# Fitting a minibinder to a Paraburkholderia OB-fold protein

The binder covers a patch of strands and flanking loops on a putative OB-fold protein from Paraburkholderia, where aromatic side chains lie among polar and charged ones. All structures and binding outcomes here come from computation, not experiment.

Target sequence: MSHVIPDSIERPVWAIPGSIVYASDGSPRVMAGVCRHCGQSVFPPPKVCPACWEETIDKIEVPSTGTVYTYSVVHSGRAGWKTPYVLAFVDFKERNVRVAGIVQCPEGWRPELDSIVRVGTGIVCNDANGEPVYAHCFLPE

Starting 69-residue minibinder: QEEIIRFTYEDDDNEIVQEFVRADAIESVFLNEDGTITLEFAQGVEITIRSVNLEELIRQLLEKGLEIR

The predicted pose of the binder on its target:
């Protein structure tokens, strides 16, 4: 594993393992939030709605596939992160939420704008103790 | 097309690559002292780019209404 996050640096949202649940069929799903007051969808799910300033966030699963809204190959990233890596914002239109995540690119493949990707899990980095961090990722459909 | 920023850079293998980023996904733009551009997105995401044509990238960013800091 080529990425290391020092203990003194807040982890990016796409490297925090608490954003994953597993559906009954064993498939991984990202957890987002929706405010029952204003209807705003948010990732990651906060305790307090950023628009309403109340504890009105319900946690929701997103579907197993989403649509790439934008991506980039990161060549000069966060301290401790080995470059390059591919990072995408993926839309889950059924839940009206956009989720950032690492894209796992098999040989010869890369995402395209508006293409479909599926949710997976994997080791996205190591923590400061050298232990693997498992988080959501995006994969070819 | 008006909503997409096209940028061209040289990858780690010295090959010229084009990438496309939707302009409305960008929240902030910084021009670094070394000539790279840092783009900030939602959810704490930031990406730093060394464009083969910095002036053209800056022009695209300004045309999309982005302020460069």
């Amino acid at each position: 594993m080529s990425h290391v996050i020092p203990d003194s640096i807040e982890r990016p949202v796409w490297a925090i393992p608490g954003s994953i649940v597993y559906a009954s069929d064993g498939s991984p799903r990202v957890m987002a939030g929706v405010c029952r007051h204003c209807g705003q969808s948010v990732f990651p799910p906060p305790k307090v709605c950023p628009a309403c300033w109340e504890e009105t966030i319900d946690k929701i699963e997103v579907p197993s596939t989403g649509t790439v809204y934008t991506y980039s190959v990161v060549h000069s990233g966060r301290a401790g992160w080995k470059t390059p890596y591919v990072l995408a914002f993926v839309d889950f239109k059924e839940r009206n939420v956009r989720v950032a995540g690492i894209v796992q690119c098999p040989e010869g493949w890369r995402p395209e704008l508006d293409s479909i990707v599926r949710v997976g899990t994997g080791i996205v980095c190591n923590d400061a103790n050298g232990e693997p961090v498992y988080a959501h990722c995006f994969l070819p459909e | 097309q008006e909503e997409i920023i096209r940028f061209t850079y040289e990858d780690d293998d010295n090959e010229i690559v084009q990438e496309f980023v939707r302009a409305d996904a960008i929240e902030s733009v910084f021009l670094n002292e070394d000539g790279t551009i840092t783009l900030e997105f939602a959810q704490g995401v930031e990406i730093t780019i060394r464009s083969v044509n910095l002036e053209e990238l800056i022009r695209q960013l300004l045309e999309k209404g982005l302020e460069i800091r």

Each round edits the parent sequence, meaning the best design so far. Target residues are marked as such, and all others belong to the binder.

## Round 1

Q: R22, in strand 2, hydrogen-bonds to target Y69 and T70 and forms a salt bridge with target D114. Is R22Y a gain or a loss for binding?

A: A predicted loss, so the parent stays. No reliable binding pose emerges. Tyrosine cannot replace arginine's positive charge, which probably matters beside the target's aspartate.

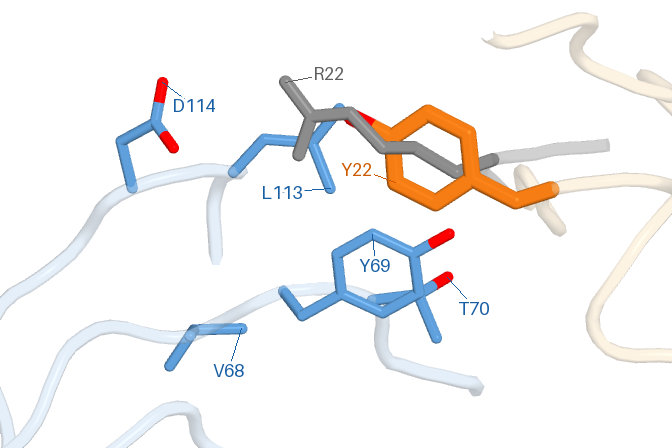
R22Y beside target Y69, T70 and D114, with the old side chain gray, the new one orange and target residues blue. In every panel, a dashed line is a polar contact in that particular model; only those that persist from model to model count as bonds in the text.

## Round 2

Q: Y9, in strand 1, hydrogen-bonds to target H75. In strand 2, Q18 has no lasting contact and V21 grazes target T70 and Y71. True or false: Y9S, Q18E and V21L together strengthen binding.

A: False; predicted binding is essentially unchanged, and the edits are dropped. S9 only brushes target H75, but D11 now rests against it, and L21 meets target S72. Gains and losses may cancel.

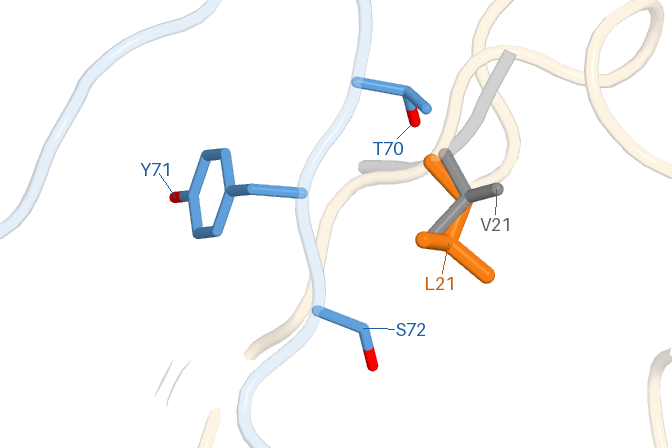
V21L near target T70, Y71 and S72.

## Round 3

Q: F20, in strand 2, skims target T70, Y71 and L113, while A42, in strand 4, just reaches target F89. How would F20P with A42P change the interaction?

A: It would strengthen it greatly, by prediction, and both edits enter the parent sequence. P20 settles against target Y71 and L113, and P42 against target F89. D12 gains a hydrogen bond to target H75, as does the G44 backbone to target R78. Proline's compact ring may fit closely while stiffening the backbone, though neither edit can be credited alone.

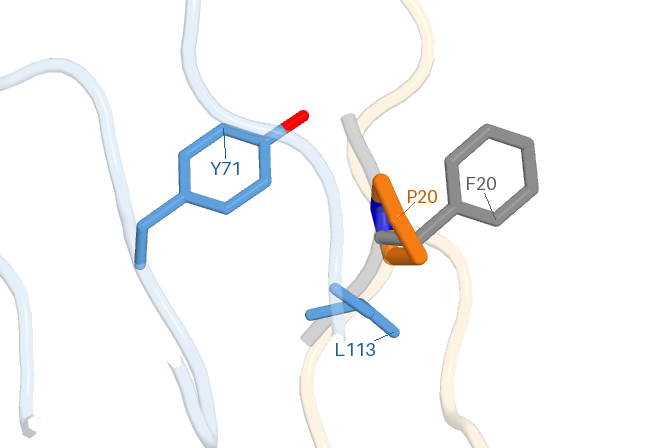
F20P beside target Y71 and L113.

## Round 4

Q: Q1, at the start of the chain, has no steady partner on the target. Does Q1L make a better or a worse binder?

A: Neither; predicted binding stays comparable, and the parent is retained. L1 also finds no partner, which probably explains the indifference. The G44 backbone bond to target R78 disappears without evident cost.

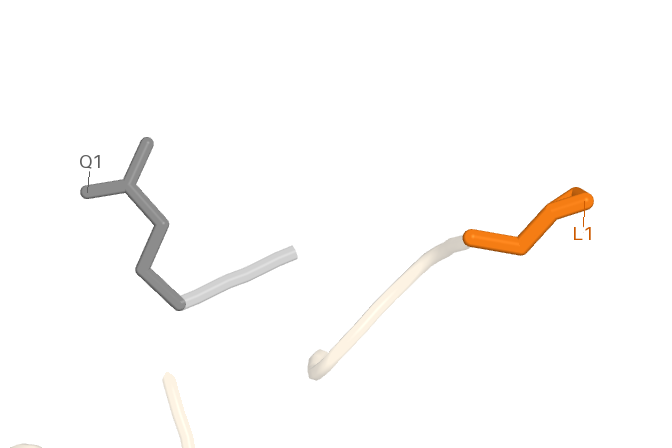
Q1L, with the old binder laid onto the new pose and no target residue close enough to draw.

## Round 5

Q: E19, in strand 2, hydrogen-bonds to target S72 and V73. Loop residue Q43 bonds to the backbone of target F43, R98 and A100. What would you expect from E19Y with Q43N?

A: Expect weaker binding, so the parent stays. Y19 preserves its position's hydrogen bonds, but N43 holds only target F43. The pose shifts, and Y9 and D12 lose their bonds to target H75. Asparagine, one carbon shorter than glutamine, may lack the necessary reach, although Y19 could contribute.

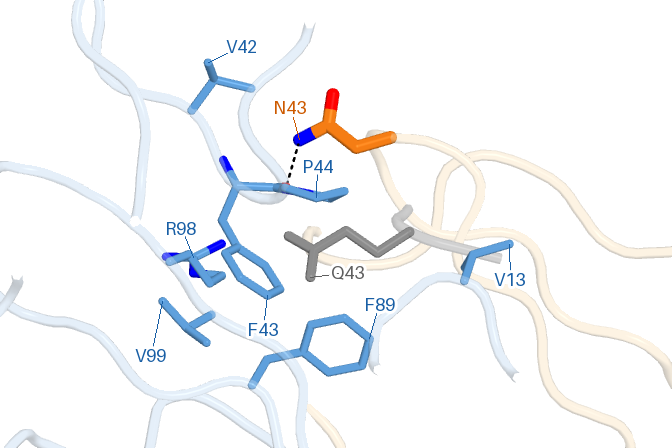
Q43N among target F43, F89, R98 and V99.

## Round 6

Q: V21 grazes target T70 and Y71, loop residue D24 lies against and hydrogen-bonds to target Y69, and E46, in strand 5, has no steady contact. Are V21F, D24T and E46K together a gain or a loss?

A: A loss in the prediction, and none is kept. F21 presses on target T70 and Y71. T24 retains the hydrogen bond but loses the packing, and I47 leaves target S72. The added ring apparently fails to compensate, but the responsible edit is unclear.

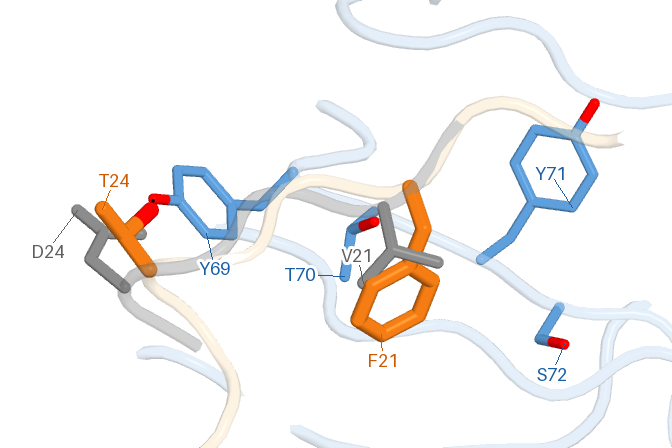
V21F and D24T along target Y69, T70, Y71 and S72.

## Round 7

Q: F30, in strand 3, makes no lasting contact, P42 rests on target F89, and Q43 bonds to the target backbone. True or false: F30W, P42E and Q43A together strengthen binding.

A: False; predicted binding gets much weaker, and the parent stands. The variant has no dependable pose. Alanine cannot make glutamine's side-chain bonds, and glutamate brings charge to an aromatic surface. Either could hurt, as could tryptophan's bulk within the binder.

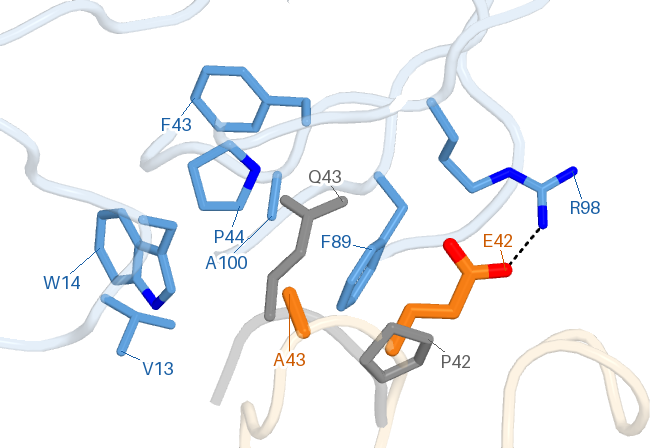
Q43A and P42E near target F43, F89, R98 and A100.

## Round 8

Q: F41, in strand 4, leans on target F89. How would F41Y change the interaction?

A: It is predicted to change little, so F41 stays. Y41 keeps the same contact, suggesting that either ring serves. The D12 bond to target H75 and the I47 contact with target S72 lapse without a clear penalty.

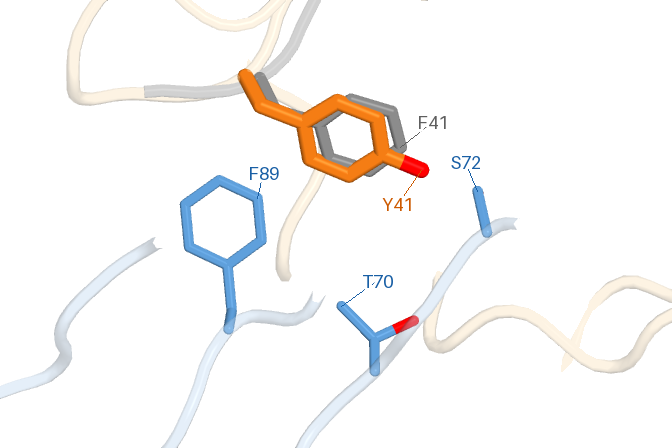
F41Y beside target T70, S72 and F89.

## Round 9

Q: Loop residue G44 hydrogen-bonds through its backbone to target R78. Does G44D make a better or a worse binder?

A: A better binder, as modelled, and D44 joins the parent sequence. It keeps the backbone bond, touches target V13 and forms a salt bridge with target R78. The added packing and complementary charge are the likely reasons.

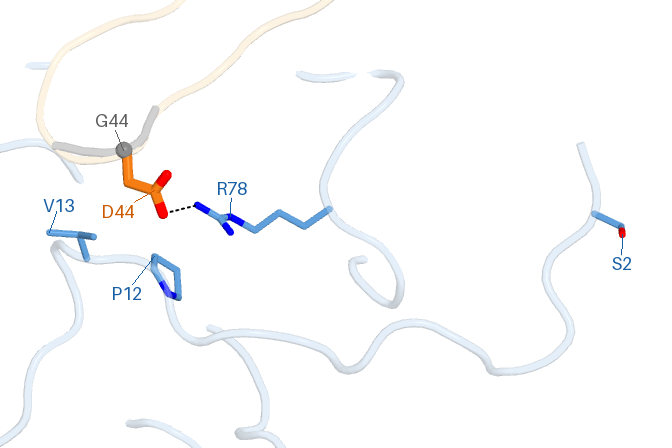
G44D near target P12, V13 and R78.

## Round 10

Q: I47, in strand 5, touches target S72, while loop residues E2 and R69 have no steady contacts. What would you expect from E2S, I47V and R69Q?

A: Expect stronger binding; all three carry forward. S2 hydrogen-bonds to target Y69, V47 still touches target S72, and Q69 remains unengaged. E19 gains a bond to target S72, although D44 loses its links to target R78. The new contacts may outweigh that loss, but no edit is tested alone.

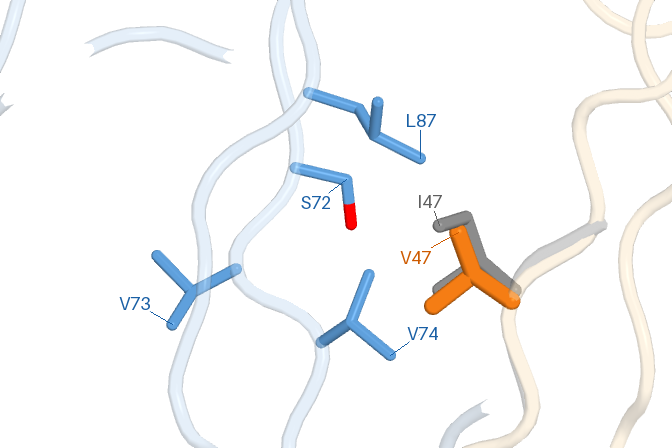
I47V beside target S72, V73, V74 and L87.

## Round 11

Q: V45, in strand 5, sits against target L87 and F89, and loop residue R50 has no lasting contact. Is V45E with R50N a gain or a loss?

A: A computed gain, and both are kept. E45 retains those contacts, hydrogen-bonds to target W14 and forms a salt bridge with target R78, to which D44 regains its backbone bond. N50 finds no partner. Glutamate plausibly suits this site because its carbon stem covers nonpolar surface while its tip reaches polar groups, though R50N may also contribute.

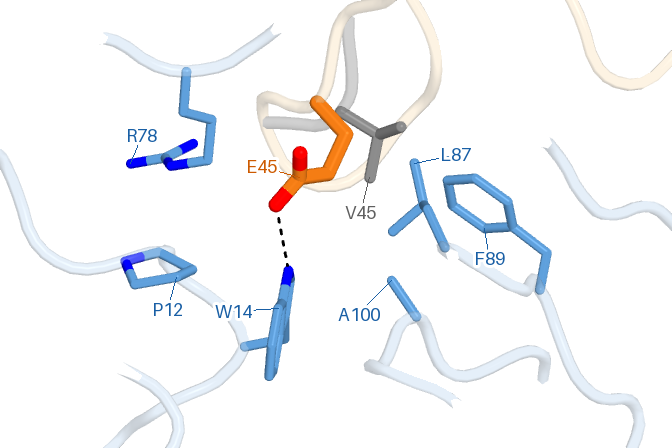
V45E among target W14, R78, L87 and F89.

## Round 12

Q: Loop residue D12 hydrogen-bonds to target H75, and V21 brushes target T70. True or false: D12Y with V21Y strengthens binding.

A: False; modelled binding gets weaker, and the parent stays. Y12 trades the hydrogen bond for packing against target H75 and P84, while Y21 bonds to target S72. The contacts explain this poorly, since losing the D12 bond is tolerated in round 8.

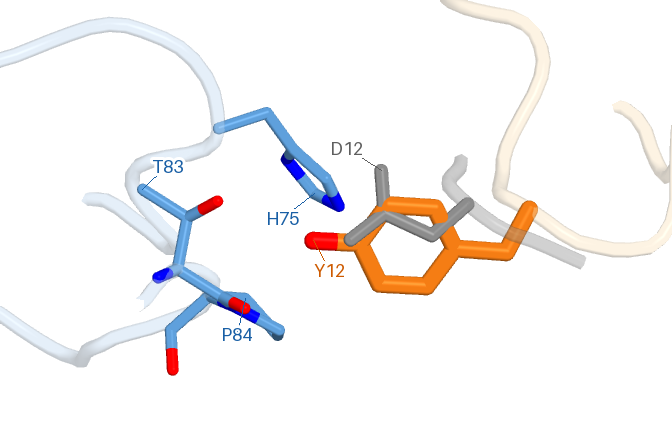
D12Y near target H75, T83 and P84.

## Round 13

Q: R22 contacts target Y69, T70 and L113 and pairs with target D114, while E46 skims target G77. How would R22L with E46F change the interaction?

A: It would weaken it sharply, by prediction, so neither is kept. L22 still touches target Y69 and T70 but loses the salt bridge and the bond to the target Y69 backbone. D24 also lets go of that tyrosine. F46 gains packing against target V4, I5 and P6. Together with round 1, this suggests that arginine's polar interactions are hard to replace.

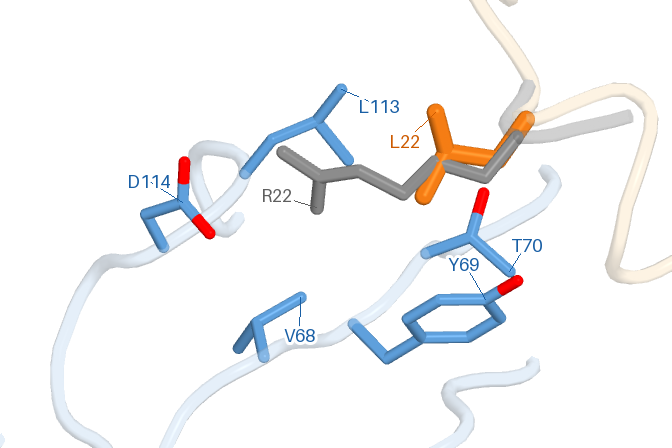
R22L beside target Y69, T70, L113 and D114.

## Round 14

Q: E10, N14 and S28, in strands 1, 2 and 3 respectively, have no steady target contacts. Do E10I, N14G and S28A make a better or a worse binder?

A: A worse binder, as computed, and the parent remains. The new residues are equally unengaged, so contacts offer no explanation. Glycine might destabilize its strand.

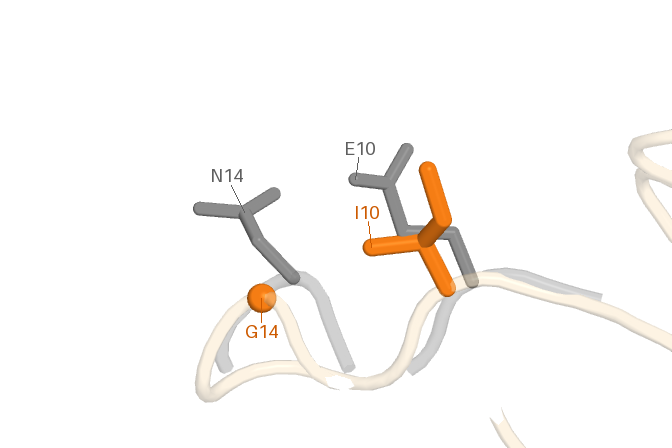
E10I and N14G, with no target residue near enough to draw.

## Round 15

Q: E19 lies against target V73 and bonds to its backbone, while V21 grazes target T70. What would you expect from E19R with V21R?

A: Expect much weaker binding; both edits are discarded. No trustworthy pose is found. Long, positive side chains so close to R22 may crowd strand 2 or repel one another.

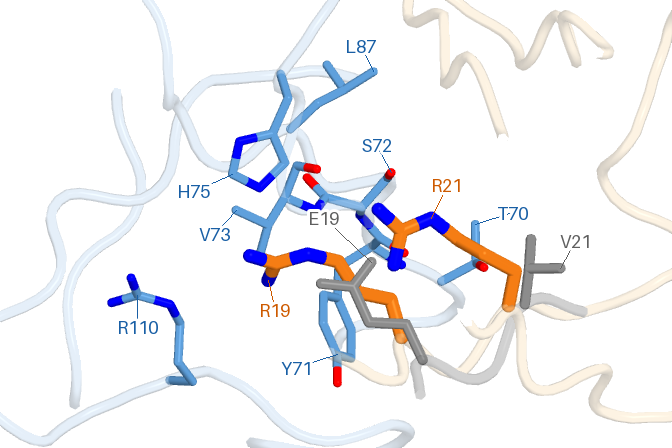
E19R and V21R laid onto the earlier design's pose, near target T70, Y71, S72 and V73.

## Round 16

Q: Q43 bonds to the backbone of target R98 and A100. D44 touches target V13 and R78 but lies near the like-charged target E10. N50 has no steady contact. Are Q43M, D44G and N50R together a gain or a loss?

A: A predicted loss, leaving the parent unchanged. M43 nestles against target V13, W14, F43, V99 and A100 but lacks glutamine's hydrogen bonds. G44 keeps only its backbone bond, and R50 is unengaged. Nonpolar contact may be a poor substitute at position 43, though undoing round 9 could also explain the result.

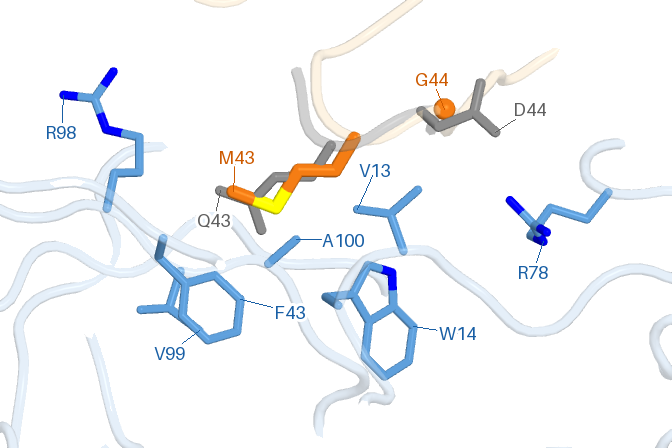
Q43M and D44G among target V13, F43, R78, R98 and A100.

## Round 17

Q: Loop residue A25 rests against target Y69 and T70, and D44 contacts target V13 and R78. True or false: A25D with D44F strengthens binding.

A: False; predicted binding gets far weaker, and the parent stays. The variant cannot be placed reliably on the target. Aspartate may force charge into a snug site, while phenylalanine may be too bulky at position 44.

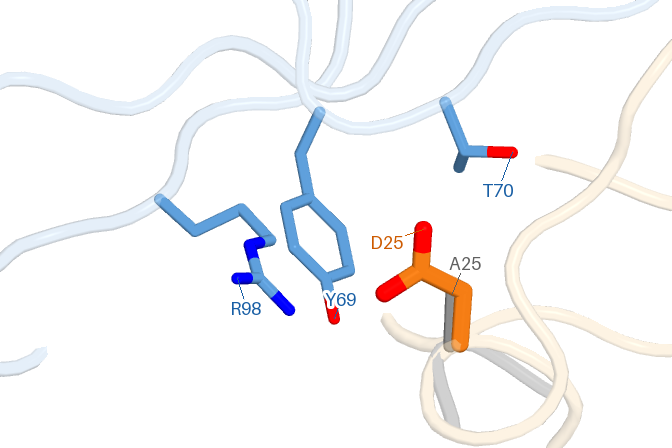
A25D laid onto the earlier design's pose, near target Y69, T70 and R98.

## What this target wants

The best design is the parent sequence from round 11, carrying E2S, F20P, A42P, G44D, V45E, I47V, R50N and R69Q. Its interface is confidently modelled, and its predicted binding is far better than the starting design's.

Final sequence: QSEIIRFTYEDDDNEIVQEPVRADAIESVFLNEDGTITLEFPQDEEVTINSVNLEELIRQLLEKGLEIQ

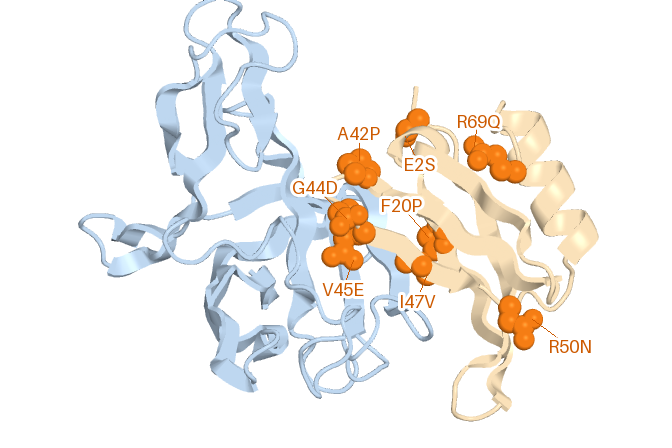
The final complex, with the target pale blue, the binder pale orange and side chains that differ from the start as orange spheres.

Around target Y69, the predictions favor arginine at 22 reaching target D114, flanked by D24 and a small A25, with proline at 20 against target Y71 and L113. Further along, E19 bonds to the target V73 backbone, Y9 and D12 to target H75, and T48 to the target S76 backbone, while V47 meets target V74.

Around target F89, they favor an aromatic ring at 41 and proline at 42. Position 43 appears to want glutamine's long polar reach to the target backbone, and acidic residues at 44 and 45 suit the region of target V13, W14 and R78.

The predictions disfavor replacing R22, as well as combinations that remove Q43, put aromatics or arginine at 21, or add charge at 25. Most of these preferences come from grouped edits and remain tentative. Extra contact alone does not ensure better predicted binding, and edits away from the interface can still carry a cost.